# Side-chain changes in a minibinder for an Asgard TPP-binding domain

The site on this target, a thiamine pyrophosphate enzyme TPP-binding domain-containing protein from the Asgard group, posed a problem of mixed chemistry. Its helices placed nonpolar side chains beside charged ones, while its loops exposed backbone groups that a binder had to pair with or leave in water. The structures and outcomes reported here were computed, and they remain plausible predictions untested by experiment.

Target sequence: MAKYIREDRQPWIYCSGCSVGVVTGMIARAIDNLKIDFHKTVVVSGIGCTGRTSGYFKTGTYHTTHGRAIAFAEGVKIANPELEVIVVSGDGDIAAIGGNHLIHAARRNIDMTVVCINNFNYGMTGGQFGPTTEHGRYSQTSPRPIGVIEHPFNLVKLAASSGATFVARWTAVQARRATKSIEKGIKKEGFSFVEIIGACPTEYGRMNRLGDGLAMHKHLLEVAEIQNGLPPHEAELDYEKRIVCGEFVDIVKPEYTNVLREMHQKLKG

Starting minibinder, 68 residues: QYRIVLVSVRLSRDGRRVLYDATVYDEQGRFSPLLRGAAPAVPNSPRRNVERALAEARELVDLIYGNQ

Co-folded model of the target and the binder:
């Protein structure tokens, strides 16, 4: 871990009891397990609680503006196809304001791994509801007694429908399984999407009376149900009752930068 | 088998909670950089607050890493 994590950046700015630090550890563990050259690895993050995650890595890092992490990562990968590119950001950054970038990066099948930390709100901005906040849940911007009137994205279904070649969902209490899926995503020659369901006790937990960080992690253990290989359209997410976890897509399609390189070589001769 | 070392223990601004940062070492001694938590504070008892922080950190580690 010390090889990949900036120890001089501790103590970390993450909220007490939230899962973001655990996910940072999963990514670092995956890099270490794969023995990939950290001088050729880039970690990109956006805005929010997860937006500071790239700043804790000793690898090449970028901290982008809101909604731009995937688009920026695509540019890096196209310019330098030899780099391992990892995006770590929250659901709001990836799937709300950055949702068009998610859809099209998946459609291109560009070689990168997106680790989406789904905490069901925008934690650092005071707990606004996000694109995955469940209908009827409370936030600073959708307060009691009504809550959120919209219906949430299912990000596994969205990524799979957009053409992602590796798609998985885990919770923060399945750290070893999540780490292995991140490893598979990094090794995949294509667009990989790994959703990690996490806790946000200081905002989402408080507003919805879900208890502290420990209570929220205990809840994740109770409702997580592992169904590897389940069709992605069946990978349902109900925070209260059942979180379907597993690896749902692992297919092969031509990778964007490889196709560009092959076409360039053909035009030259 | 994960080993936990508290890096910091401090009171929240309102004094109601003890906040902690911990490092976690796996079975191979590989360091994981972050476990952050909070527990109810005990007034005027730094030792009790450290004990509470460590107990909660241990339980959280067992949830995160012990059930695979």
């Amino acid at each position: 871990m010390a090889k990949y994590i900036r120890e001089d950046r501790q103590p970390w700015i993450y909220c007490s009891g939230c899962s973001v630090g655990v996910v940072t550890g999963m990514i670092a563990r995956a890099i270490d397990n794969l023995k990939i050259d950290f001088h050729k690895t880039v970690v990109v993050s956006g805005i929010g609680c997860t937006g500071r995650t790239s700043g804790y890595f000793k690898t090449g890092t970028y901290h982008t503006t809101h909604g731009r992490a995937i688009a920026f990562a695509e540019g890096v990968k196209i310019a330098n196809p030899e780099l391992e590119v990892i995006v770590v950001s929250g659901d709001g950054d990836i799937a709300a304001i950055g949702g068009n970038h998610l859809i099209h990066a998946a459609r291109r099948n560009i070689d990168m791994t997106v680790v989406c930390i789904n905490n069901f709100n925008y934690g650092m901005t005071g707990g606004q509801f996000g694109p995955t906040t469940e209908h009827g849940r409370y936030s600073q911007t959708s307060p009691r007694p009504i809550g959120v009137i919209e219906h949430p994205f299912n990000l596994v279904k969205l990524a799979a429908s957009s053409g992602a070649t590796f798609v998985a969902r885990w919770t923060a209490v399945q750290a070893r399984r999540a780490t292995k899926s991140i490893e598979k995503g990094i090794k995949k020659e294509g667009f990989s999407f790994v959703e990690i369901i996490g806790a946000c006790p200081t905002e989402y937990g408080r507003m919805n009376r879900l208890g502290d960080g420990l209570a929220m992690h205990k809840h994740l253990l109770e409702v997580a149900e592992i169904q590897n290989g389940l069709p992605p359209h069946e990978a349902e997410l109900d925070y209260e009752k059942r979180i379907v976890c597993g690896e749902f897509v692992d297919i092969v399609k031509p990778e964007y930068t490889n196709v560009l390189r092959e076409m360039h070589q053909k035009l030259k001769g | 088998q994960y080993r936990i070392v508290l890096v910091s223990v401090r009171l929240s601004r309102d004094g109601r909670r003890v906040l902690y940062d911990a490092t976690v070492y796996d079975e191979q001694g590989r360091f994981s950089p972050l476990l952050r938590g909070a527990a109810p504070a005990v007034p005027n008892s730094p030792r009790r607050n450290v004990e509470r922080a460590l107990a909660e950190a241990r339980e959280l580690v067992d949830l995160i890493y012990g059930n695979q």

The binder met the site mainly through its third strand, the preceding loop, its helix and its C-terminal tail. Each candidate was compared with its parent, the best design up to that point.

## 1. A38I

The A38I candidate was predicted to bind about as tightly as the parent, which was retained. At this third-strand position, alanine and isoleucine both only grazed target S16, so the added bulk apparently found nothing to fill.

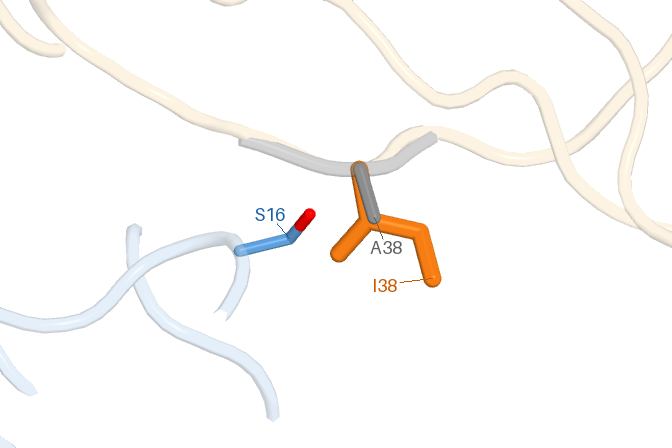
A38I beside target S16, with the old side chain in gray, the new one in orange and the target in blue. Dashes in these pictures mark polar contacts in a single prediction; the text counts only contacts that most of the models share.

## 2. G37T

G37T left predicted binding essentially unchanged and was not kept. Glycine in the third strand had brushed target S16 and G17, and threonine extended that light contact to G213 and L214. Gains elsewhere may have been offset by losses at the binder's tail.

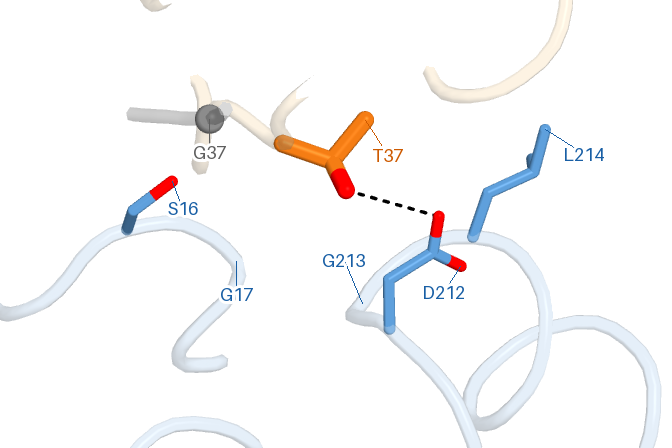
G37T among target S16, G17, D212, G213 and L214.

## 3. R30V

With R30V, predicted binding stayed level, and the parent stood. The loop arginine had formed a salt bridge to target D32 and a hydrogen bond to N33, but lay near the like charge of R29. Valine rested against target M1, while binder Q28 gained hydrogen bonds to target R29 and N33, plausibly balancing the exchange.

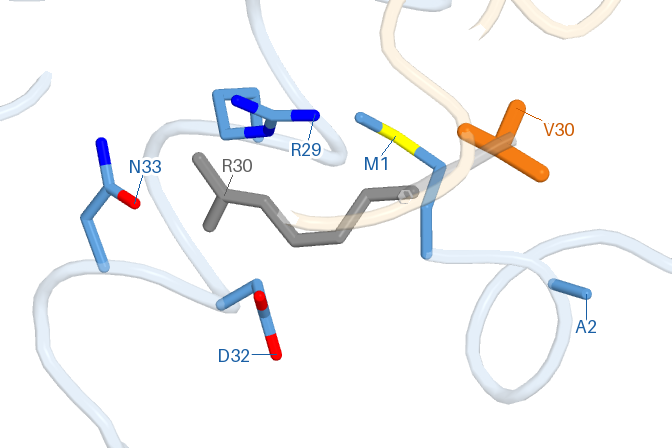
R30V near target M1, R29, D32 and N33.

## 4. E27Q/A38L/L63K

The combination E27Q/A38L/L63K was predicted to bind more weakly and was dropped. It could not be placed reliably on the target. Binder E27 and A38 had been marginal contacts, whereas the helix residue L63 had lain against target H217 and K218. A lysine there may have been repelled by K218, although that change was not tested alone.

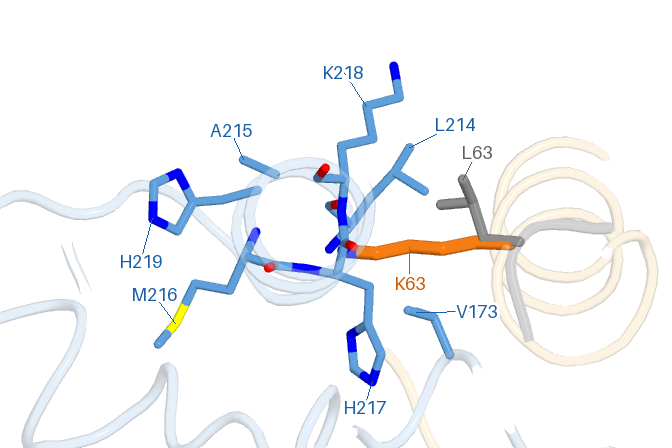
L63K overlaid on the parent's pose, near target L214, H217 and K218.

## 5. N67I

N67I made no appreciable difference to predicted binding and was set aside. The tail asparagine had leaned on target L221, whereas isoleucine found no lasting partner and binder Q68 lost contact with target R176. These interactions appeared dispensable.

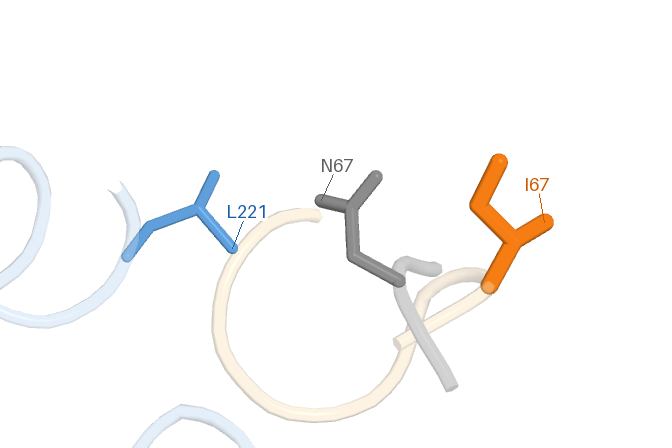
N67I beside target L221.

## 6. D26G/E59K/L63D

Weaker binding was predicted for D26G/E59K/L63D, so the parent remained. No dependable binding geometry emerged. The changes removed two salt bridges, from binder D26 to target R29 and from binder E59 to target K218, along with the leucine's packing against target H217 and K218. Their individual costs could not be separated.

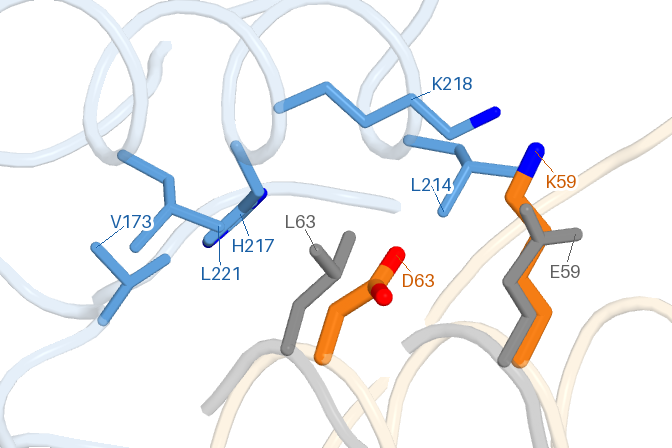
L63D and E59K overlaid on the parent's pose, near target L214, H217, K218 and L221.

## 7. L19E

The L19E candidate matched the parent in predicted binding and was not adopted. This second-strand leucine had scarcely reached target S16, and glutamate made no persistent contact, suggesting a position outside the working interface.

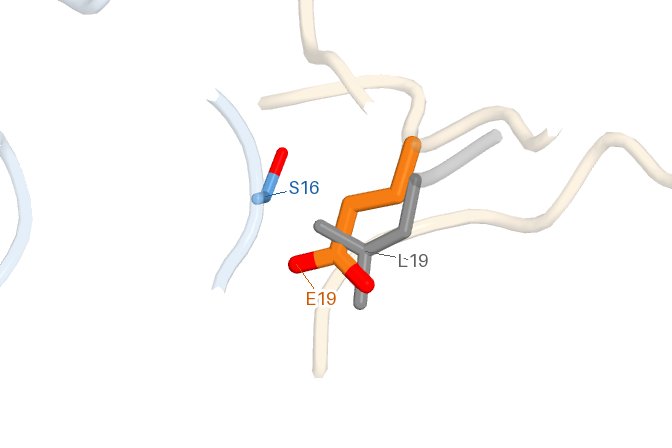
L19E beside target S16.

## 8. I64K

Carrying I64K, the binder was predicted to bind more weakly, and the change was discarded. The helix isoleucine had nestled against target V22 and H217, with a backbone hydrogen bond to A175. The lysine variant had no well-defined placement, perhaps because this largely nonpolar patch could not compensate a charge for the loss of surrounding water.

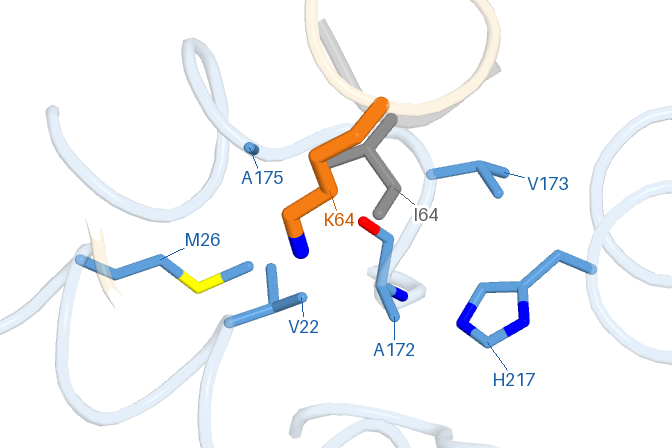
I64K overlaid on the parent's pose, among target V22, M26, A175 and H217.

## 9. D21T/R30I/E56W

Together, D21T/R30I/E56W had little effect on predicted binding, and none was kept. On the binder's helix, tryptophan replaced a negative charge near target D212 and packed against D212 and L214. The loop isoleucine met target M1 but gave up arginine's salt bridge, while the second-strand threonine made no stable contact. The pose shifted, and gains and losses may have cancelled.

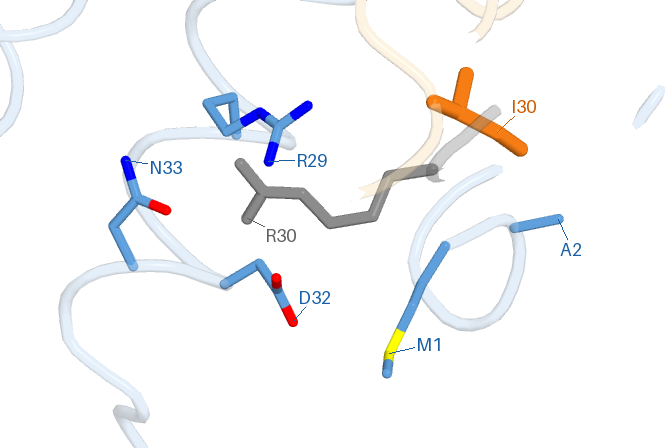
R30I near target M1, R29, D32 and N33.

## 10. L63Y

The L63Y candidate was predicted to bind more weakly and went no further. Leucine had fitted against target H217 and K218, but with tyrosine the binder's position became uncertain. The larger, rigid ring may have been hard to accommodate between the two helices.

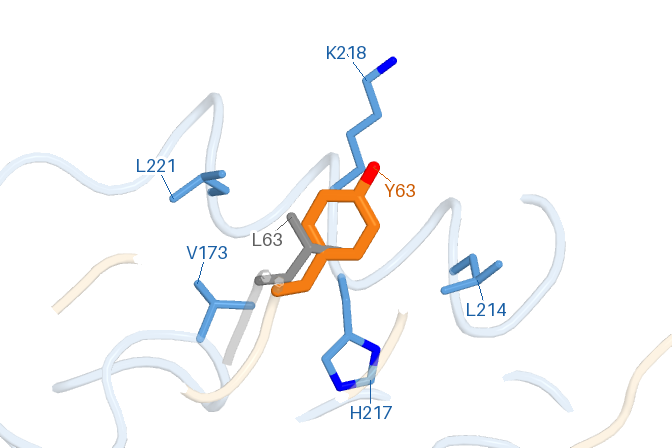
L63Y with target V173, L214, H217, K218 and L221.

## 11. Q68N

Q68N gave a candidate predicted to bind more tightly, and it became the parent. The terminal glutamine had hydrogen-bonded to the backbone of target V173, R176 and R177. Asparagine kept the V173 bond, engaged target Q174 and R177 through its own backbone, and took over packing against target L221 from binder N67. An amide shorter by one methylene seemed to seat the tail better.

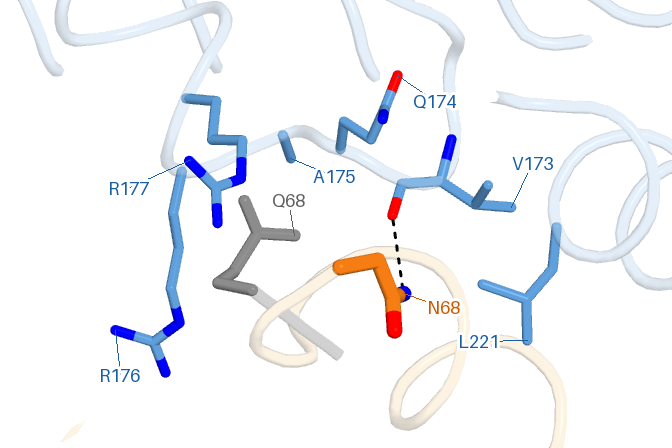
Q68N among target V173, Q174, R176, R177 and L221.

## 12. L34F/G37H/E59L

Tighter binding was predicted for L34F/G37H/E59L, and all three changes were carried forward. In the third strand, glancing contacts gave way to phenylalanine packing against target V22 and histidine against G17. On the helix, leucine preserved contact with target L214 but surrendered the salt bridge to K218. Better packing probably outweighed the polar losses, though no single change could be credited.

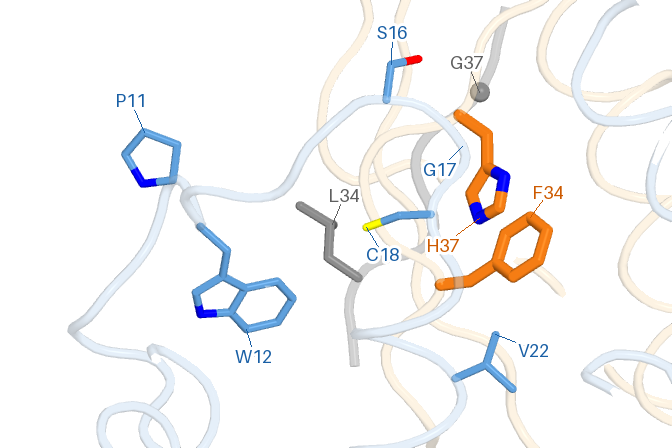
L34F and G37H near target W12, S16, G17 and V22.

## 13. N68Q

The reversal N68Q was predicted to bind far more weakly, so asparagine stayed. Glutamine still touched target L221 and made a backbone hydrogen bond to R177, but the bonds to target V173 and Q174 were lost. This supported a preference for the shorter amide, although the contacts did not fully explain so large a penalty.

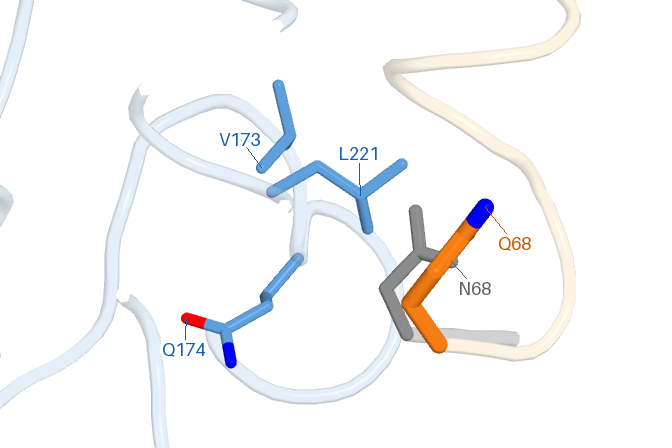
N68Q beside target V173, Q174 and L221.

## 14. S32D

With S32D, the candidate was predicted to bind more weakly, and serine was retained. The third-strand serine had hydrogen-bonded to target R29, and aspartate turned this into a salt bridge. The contacts alone did not account for the decline; stripping water from the carboxylate may have cost more than the ion pair returned.

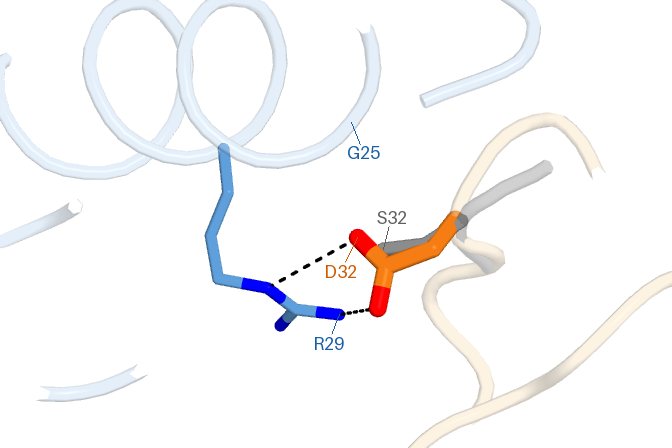
S32D beside target G25 and R29.

## 15. P33A

The P33A candidate was predicted to bind more tightly and replaced the parent. Proline had rested on target I5 and T24, whereas alanine met V22. Binder V7 and D21 also gained packing against target W12, and binder Y25 hydrogen-bonded to target E7. Removing proline's backbone constraint may have let the third strand and its neighbours settle closer to the target.

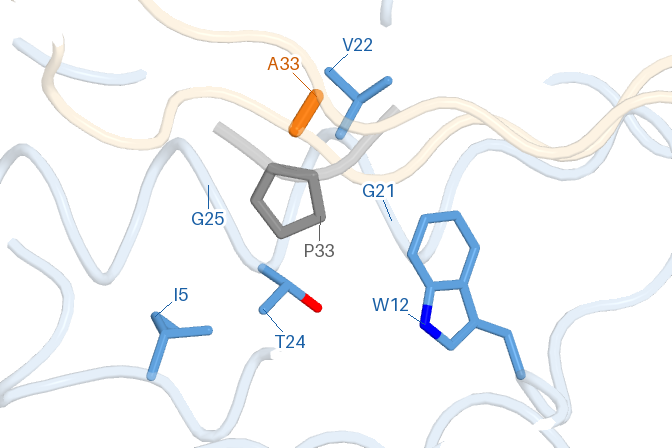
P33A among target I5, W12, V22 and T24.

## What the target asked of a binder

The best design carried P33A/L34F/G37H/E59L/Q68N and was predicted to bind far more tightly than the start, with a confidently modelled interface.

Final sequence: QYRIVLVSVRLSRDGRRVLYDATVYDEQGRFSAFLRHAAPAVPNSPRRNVERALAEARLLVDLIYGNN

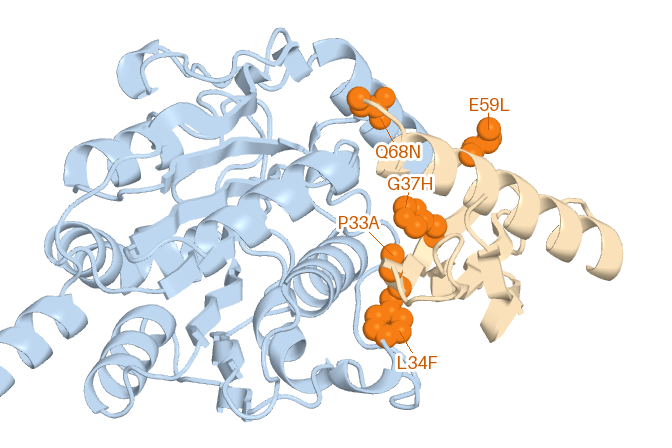
The final complex, with the target in pale blue, the binder in pale orange and side chains that differ from the start as orange spheres.

The predictions favored an aliphatic helix face, with binder L59, L60, L63 and I64 covering target V22, L214, H217 and K218. At the tail, they preferred asparagine to glutamine at position 68, where it bonded to the backbone of target V173.

In the third strand, they favored alanine over proline at 33 and, as a group with L59, rings at 34 and 37. In the final model, binder F34 lay among target I5, E7, W12, Y14 and Y56. Binder F31 packed against target M1, I5, T24 and G25, and binder R36 bonded to the backbone of target W12, Y14 and G17, though neither was varied.

Binder positions 19, 30, 38 and 67 tolerated the single changes tried. The predictions disfavored lysine at 64, tyrosine at 63, aspartate at 32, and both combinations that placed a charge at 63.